# Mutations in a minibinder against a Phage-Barnase-EndoU-ColicinE5/D-RelE like nuclease 3 domain-containing protein

The target was the Phage-Barnase-EndoU-ColicinE5/D-RelE like nuclease 3 domain-containing protein from Arcobacteraceae.

Target sequence: MTLEEFIDFSLKSNTITEIFELRIKEEACKAIKKHTKLNICEYKFIIQEEYIRHVKNKHEEDLYYLSKIPEILNSFSSVEKSLTRNTQTGQTDVSLVFRKEFNDGIVRMVALRVIKTKILSLKTLFRQ

Starting binder sequence: QNVDGYSPATKERMIMGLARSVLNADSYEEAKAYYDILDYYFGEIDKEIIEIASLFVEEHKENQ

The two are predicted to dock like this:
């Protein structure tokens, strides 16, 4: 299944959670380590269907850029880390915030780092 | 020193500020210094943040 097919399936389905995996290229994980000090080279990038639907629900005008996730992940313009606490659950999360400059604007992609399972999980994506 | 006189909102800002300083430190030594401050003032109050911050310190040590 291609990423584009997974996005299409996710947007048409409301009842099943499937996962799409993307490889993090060696050059990208080295750049992430250089700029953020986080070593994620053994990590996988995970896209869950529910976060595809989240982007539609919150940022419908930016759905086109979901197909650009591999480019944003592997050839970003900048990356930084963010620490937040969810006030409802008390859970503290470390995220990576990727930015990629496209001809028509800058796209921000936020991915949660999960140390125990060695994944980066897509949380949201939108044009700034 | 004793932090019991601060409001819960003020304590939260102090805790998260110190935790971000540990995460964003430029070296292991800097991360450890912020961690020690966080642990000294808030270690008995917020044990979860101490566990998370200790993982940040370990990452800085591994990156040396």
């Amino acid at each position: 299944m291609t990423l584009e097919e997974f996005i299409d399936f996710s947007l048409k389905s409301n009842t099943i959670t499937e996962i799409f995996e993307l490889r993090i290229k060696e050059e990208a994980c080295k750049a992430i380590k250089k700029h953020t000090k986080l070593n994620i080279c053994e990590y996988k990038f995970i896209i869950q269907e529910e976060y595809i639907r989240h982007v539609k629900n919150k940022h419908e005008e930016d759905l086109y850029y979901l197909s650009k996730i591999p480019e944003i992940l592997n050839s970003f313009s900048s990356v930084e880390k963010s620490l937040t606490r969810n006030t409802q659950t008390g859970q503290t999360d470390v995220s990576l915030v990727f930015r990629k400059e496209f001809n028509d604007g800058i796209v921000r992609m936020v991915a949660l780092r999960v140390i125990k399972t060695k994944i980066l999980s897509l949380k949201t994506l939108f044009r700034q | 020193q004793n932090v019991d006189g601060y409001s819960p909102a003020t304590k939260e800002r102090m805790i998260m500020g110190l935790a971000r300083s540990v995460l964003n430190a430029d070296s292991y030594e800097e991360a450890k210094a912020y961690y020690d401050i966080l642990d000294y003032y808030f270690g008995e109050i917020d044990k979860e943040i101490i566990e998370i911050a200790s993982l940040f310190v370990e990452e800085h040590k591994e990156n040396q």

All structures and outcomes reported here were computed rather than measured, and remain unverified predictions.

Mutant 1. With Q1N+F56L, the binder was predicted to grip the target better than the starting design, which had no reliable placement on it. In helix 3 of the binder, L56 made only glancing contact with target L83, V94 and R113, while N1, in the terminal loop, had no lasting contact. Leucine may fit this partly hydrophobic surface more easily than a phenyl ring, but neither mutation was tested alone. Both were carried forward as the baseline.

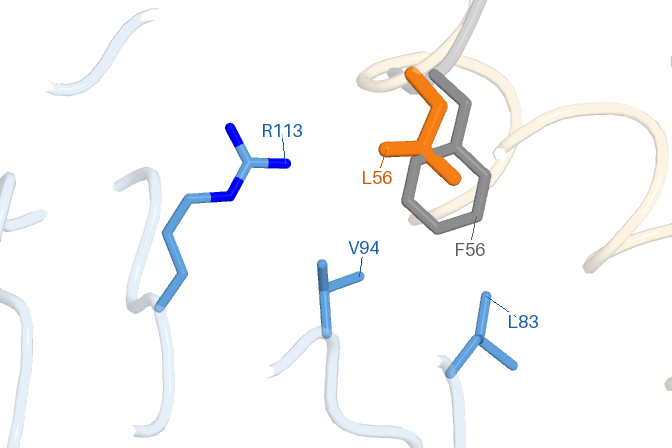
F56L beside target L83, V94 and R113, with the old side chain in gray, the new one in orange and target residues in blue. Only one of the repeated predictions is pictured each time, with dashes for its possible hydrogen bonds; some don't hold up in repeat predictions, and the text doesn't count them.

Mutant 2. Against the baseline, R20P lost heavily on predicted affinity and was discarded. R20, in helix 1, had rested against target L83 and hydrogen-bonded to its backbone, whereas the mutant could not be placed with confidence. Proline cannot donate that bond and tends to disrupt helices, so both effects may have contributed.

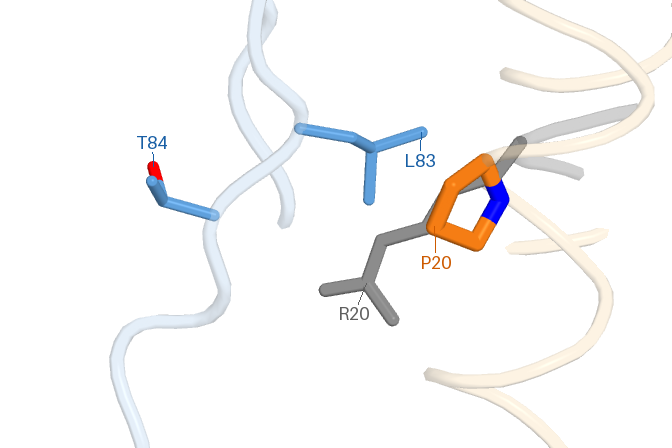
R20P with target L83 and T84.

Mutant 3. R20H was predicted to make a worse binder, and the baseline stood. The contacts of R20 with target L83 again gave way to an uncertain binding mode. Histidine suits a helix better than proline, which may explain the smaller penalty, but it is probably too short to reach the target backbone as arginine did.

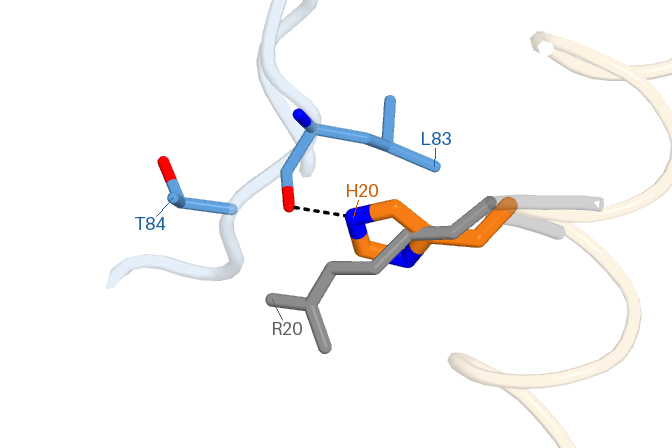
R20H with target L83 and T84.

Mutant 4. With I49Y, the modelled grip on the target was far worse, so the mutation was dropped. I49, in helix 3, had lain against target T92, and no dependable complex emerged with tyrosine. The space beside T92 may be too confined for a large aromatic ring.

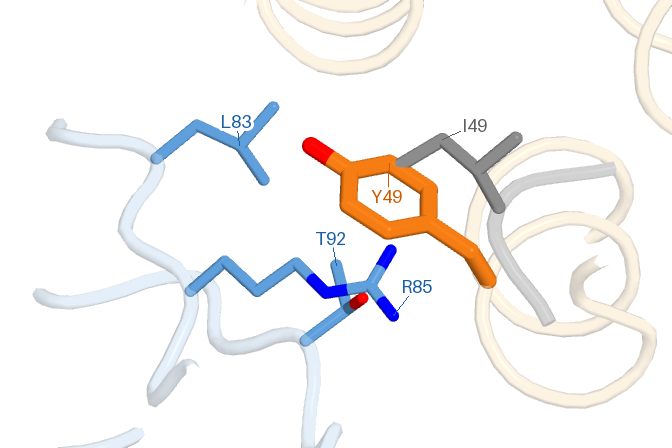
I49Y with target L83, R85 and T92.

Mutant 5. The M16R variant fell far behind the baseline in predicted affinity and was not kept. M16, in helix 1, had stretched across target L83, T84 and R85, but the mutant's position on the target was unresolved. Arginine replaced a flexible, nonpolar side chain with a positive charge, probably a poor match for both the hydrophobic L83 and the similarly charged R85.

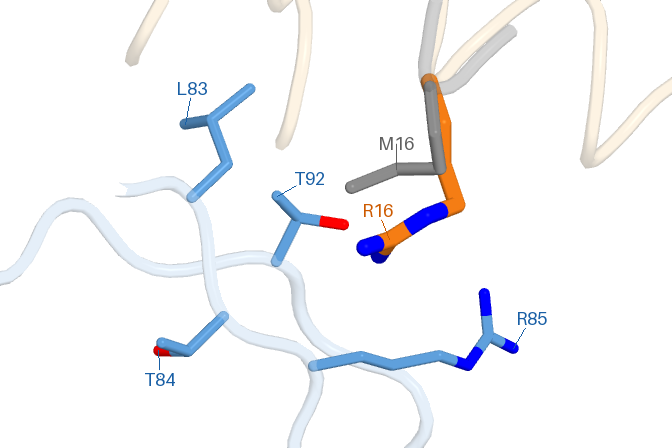
M16R with target L83, T84, R85 and T92.

Mutant 6. E59Y was computed to be a far worse binder, leaving the baseline unchanged. From helix 3, E59 had formed a salt bridge with target R113, hydrogen-bonded to the backbone of target N39 and touched target L38. The tyrosine variant had no convincing bound arrangement. A bulky, neutral ring cannot replace the salt bridge, which plausibly accounted for part of the loss.

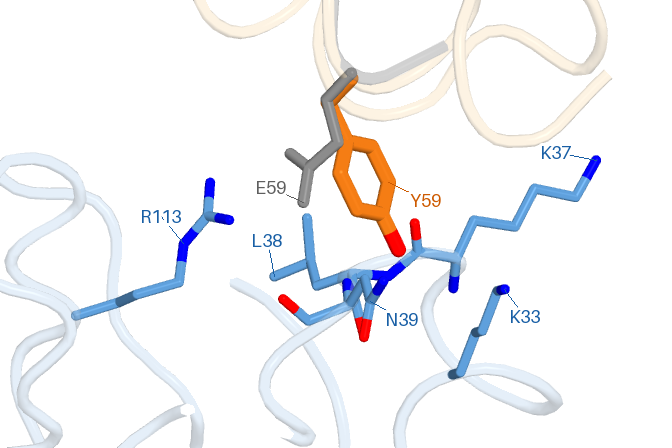
E59Y, overlaid on the baseline pose, with target K33, K37, L38, N39 and R113.

Mutant 7. With I52R+N63Y, both in helix 3, the binder was predicted to hold the target about as well as before. R52 preserved the isoleucine's contact with target T92 and added a hydrogen bond to its backbone, but brought a positive charge close to target R113. Y63 leaned on target K37, replacing the asparagine's hydrogen bond to that residue's backbone. Elsewhere, binder A19, L55 and E59 lost contact with target L83, I115 and L38, respectively. Gains and losses may have cancelled, and neither mutation was retained.

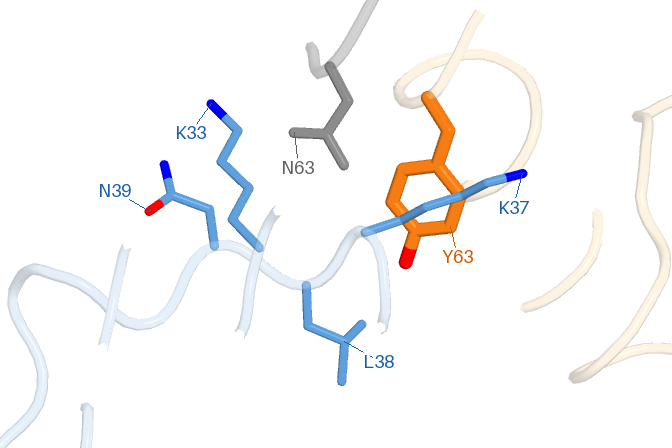
N63Y with target K33, K37, L38 and N39.

Mutant 8. Against the baseline, E59H lost by a wide margin on computed affinity and was set aside. Where glutamate had engaged target L38, N39 and R113, histidine yielded no trustworthy interface. Histidine is smaller than tyrosine and can form hydrogen bonds, but it likewise lacks a negative charge, which pointed to the pairing with R113 as important.

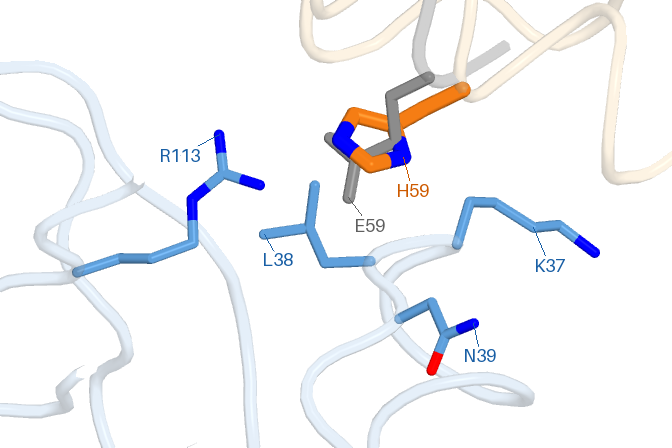
E59H with target K37, L38, N39 and R113.

Mutant 9. L55T+E59Q was predicted to give a much poorer binder, and the baseline was kept. In helix 3, L55 had made hydrophobic contact with target I115 and E59 had paired with target R113, but the mutant could not be reliably positioned. Threonine offers less nonpolar surface than leucine, and glutamine keeps the shape of glutamate without its charge. Either change, or both, could have been responsible.

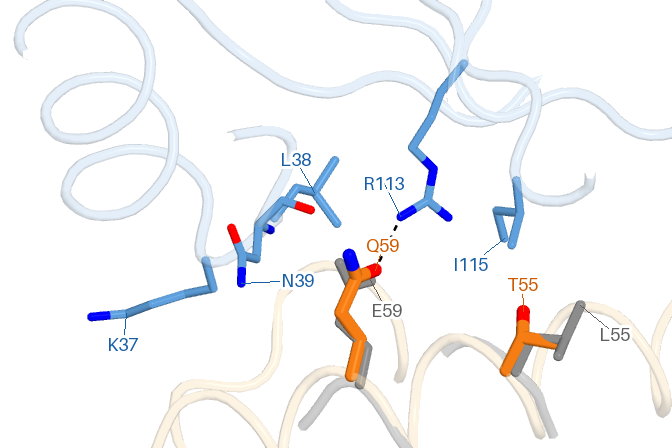
L55T+E59Q with target K37, L38, N39, R113 and I115.

Mutant 10. With A19L+E59D, the expected grip was far weaker, and neither mutation was carried forward. A19, in helix 1, had sat against target L83, while E59 had reached target L38, N39 and R113. The mutant's own contacts were uncertain. Aspartate keeps the charge but shortens the reach, and leucine may crowd L83, so this pair did not establish whether aspartate alone would be tolerated.

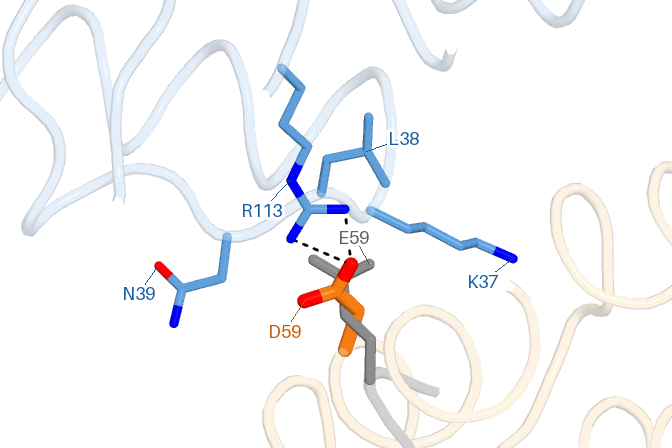
E59D with target K37, L38, N39 and R113.

Mutant 11. E48L tied with the baseline on predicted affinity and was not adopted. E48, in helix 3, had contacted target Q91 and hydrogen-bonded to the side chain and backbone of target T92, whereas leucine settled against target G90. Binder M16 gained contact with T92, but A19 parted from target L83, and E59 from target L38 and N39. The contacts did not readily explain why these losses cost so little.

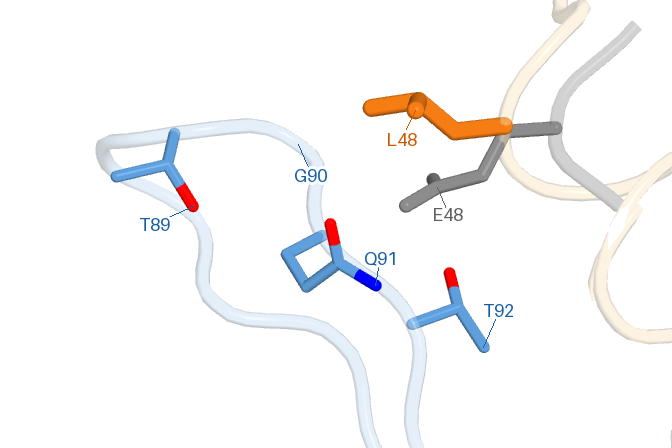
E48L with target T89, G90, Q91 and T92.

Mutant 12. A25P was modelled as a worse binder and was rejected. A25, in a binder loop, had only grazed target K37, yet the proline variant had no well-defined placement. So slight a contact hardly explained the result. Proline may instead have constrained the loop, which also presents the neighboring binder residue D26 to K37.

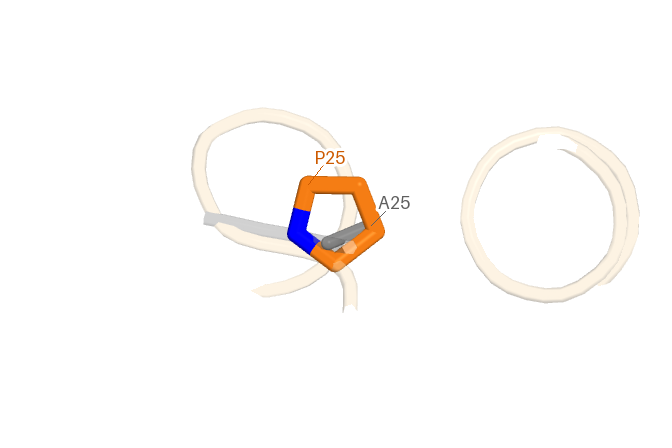
A25P, with no target residue near enough to be drawn.

Mutant 13. With D26E, the predicted grip was about the same, and the baseline kept its aspartate. This loop residue had engaged target K37 through a salt bridge and a hydrogen bond from its own backbone. Glutamate preserved only the backbone bond. The salt bridge therefore seemed to contribute little, as is common for charge pairs exposed to water.

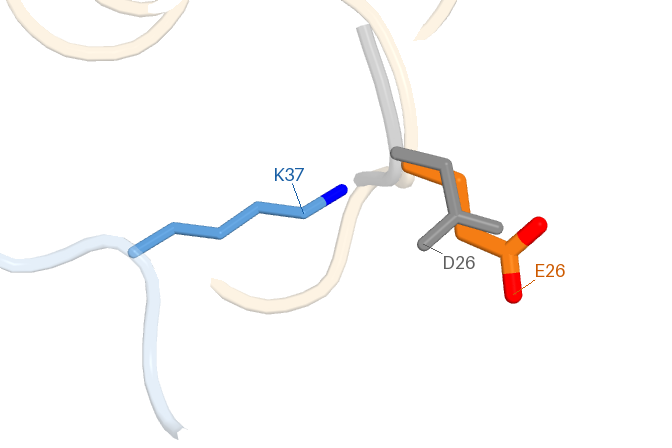
D26E with target K37.

Mutant 14. Compared with the baseline, A19M lost on predicted affinity and was discarded. The methyl group of A19 had fitted against target L83, and with methionine the binding mode became uncertain. Helix 1 probably approaches L83 too closely here to accommodate a longer side chain easily, even a flexible, hydrophobic one.

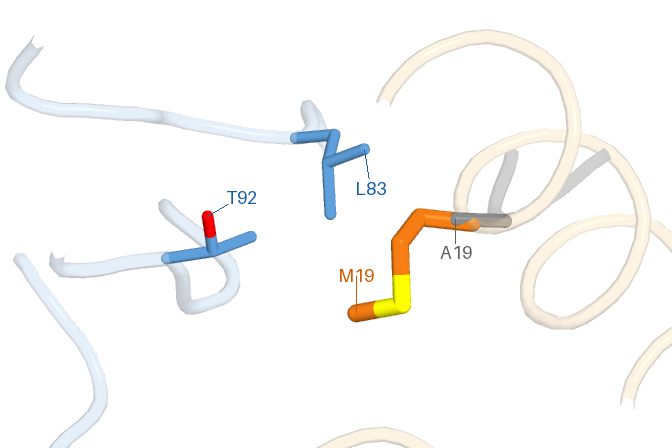
A19M with target L83 and T92.

Mutant 15. E48N was predicted to make a better binder. Asparagine kept the glutamate's contact with target Q91 and its hydrogen bonds to the side chain and backbone of target T92, and added a hydrogen bond to Q91. An amide can both donate and accept hydrogen bonds, which may suit this polar stretch of strand. Binder L23 also gained contact with target V94, although A19 separated from target L83, and E59 from target L38 and N39. E48N joined Q1N+F56L in the baseline.

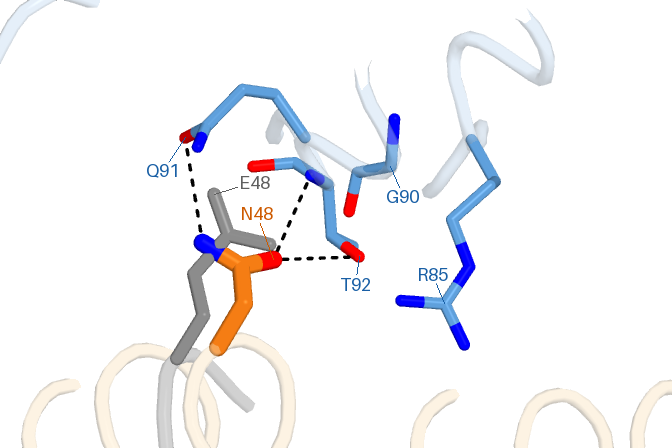
E48N with target R85, G90, Q91 and T92.

Mutant 16. With I49T, the binder was predicted to grip the target far better. Isoleucine had simply rested on target T92, whereas threonine kept that contact and hydrogen-bonded to both T92 and target R85. Binder A19 regained target L83, and E59 regained target L38 and N39, while L23 lost target V94 and N48 lost its bond to the T92 side chain. Threonine is branched like isoleucine but carries a hydroxyl, and it probably satisfied these polar neighbors without the bulk of tyrosine. I49T was added to the baseline.

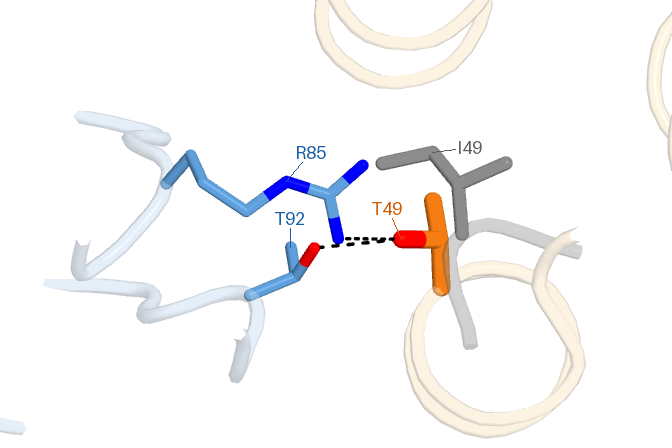
I49T with target R85 and T92.

Mutant 17. Against this baseline, L23Q+I52F lost heavily on modelled affinity and was dropped. L23, in helix 1, had covered target K81, S82 and L83, with its backbone hydrogen-bonded to K81, and I52 had touched target T92. No credible complex was obtained for the mutant. Glutamine may have weakened the nonpolar contact, or the rigid phenyl ring may have fitted poorly beside T92, but the effects could not be separated.

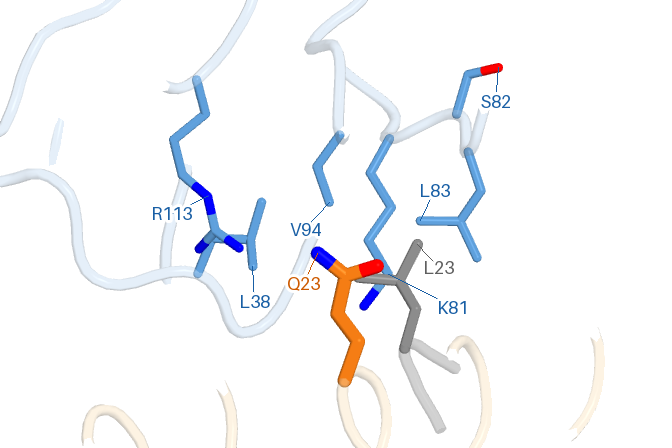
L23Q with target L38, K81, S82, L83, V94 and R113.

Mutant 18. E12D was computed to be a roughly neutral change and was not retained. Both glutamate and aspartate at this helix 1 position formed a salt bridge with target R85. The long, flexible arginine could presumably adjust to the shorter acid.

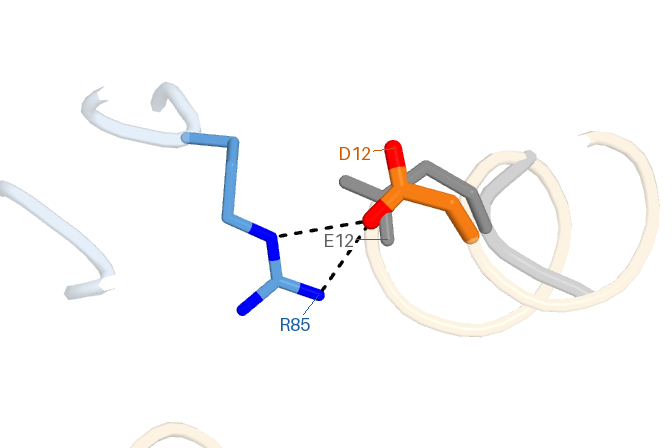
E12D with target R85.

Mutant 19. With A19I, the predicted grip was far worse, and the baseline stood. Isoleucine still touched target L83, as alanine had, but binder R20 lost both its contact with L83 and its hydrogen bond to that backbone, and L23 lost target S82. New contacts from binder E12, I15 and L23 to target T87, R85 and V94, respectively, did not compensate. The branched side chain probably shifted helix 1 against the target strand, consistent with the penalty for methionine at the same position.

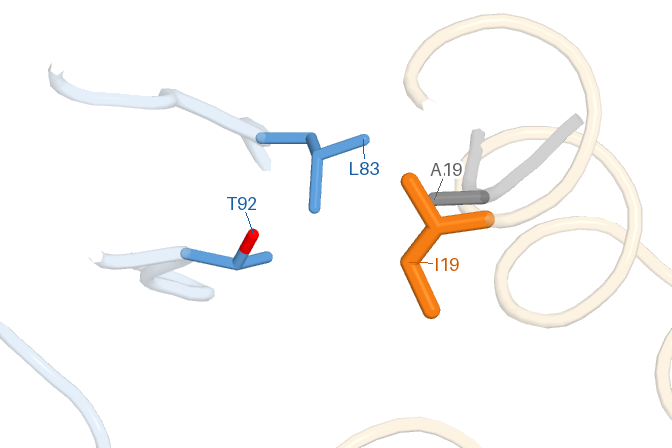
A19I with target L83 and T92.

The best design overall was mutant 16, which carried Q1N+E48N+I49T+F56L. It had a confidently modelled interface and was predicted to bind far better than the starting design.

Final binder sequence: NNVDGYSPATKERMIMGLARSVLNADSYEEAKAYYDILDYYFGEIDKNTIEIASLLVEEHKENQ

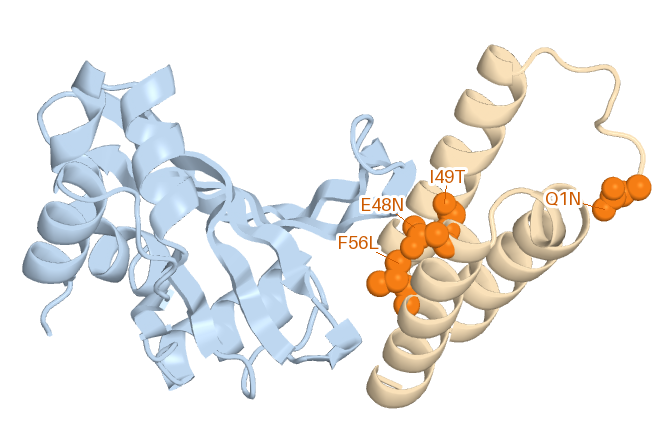
The whole final complex, with the target in pale blue, the binder in pale orange and the side chains that differ from the start as orange spheres.

Taken together, the predictions favored a binder whose helix 1 lay closely along the target strand from K81 to R85. Target L83 was met by nonpolar M16 and L23, a small A19, and R20, which was long enough to hydrogen-bond to the strand backbone. Target R85 paired with binder D46 and with an acid of either length at position 12.

In helix 3, the predictions favored compact polar side chains, N48 facing target Q91 and T92 and, above all, T49 facing target R85 and T92. They also favored glutamate at position 59, which linked target R113 with the loop at L38 and N39. Leucine at position 56 was preferred to phenylalanine, though only tested together with Q1N. Binder E51, I52, L55 and N63 met target K116, T92, I115 and K37, respectively, but their individual contributions were not isolated. Either acid was acceptable at position 26, beside target K37.

The changes predicted to be worth avoiding were larger side chains at binder position 19, an aromatic ring at 49, a positive charge at 16, histidine or proline at 20, proline at 25, and loss of the negative charge at 59.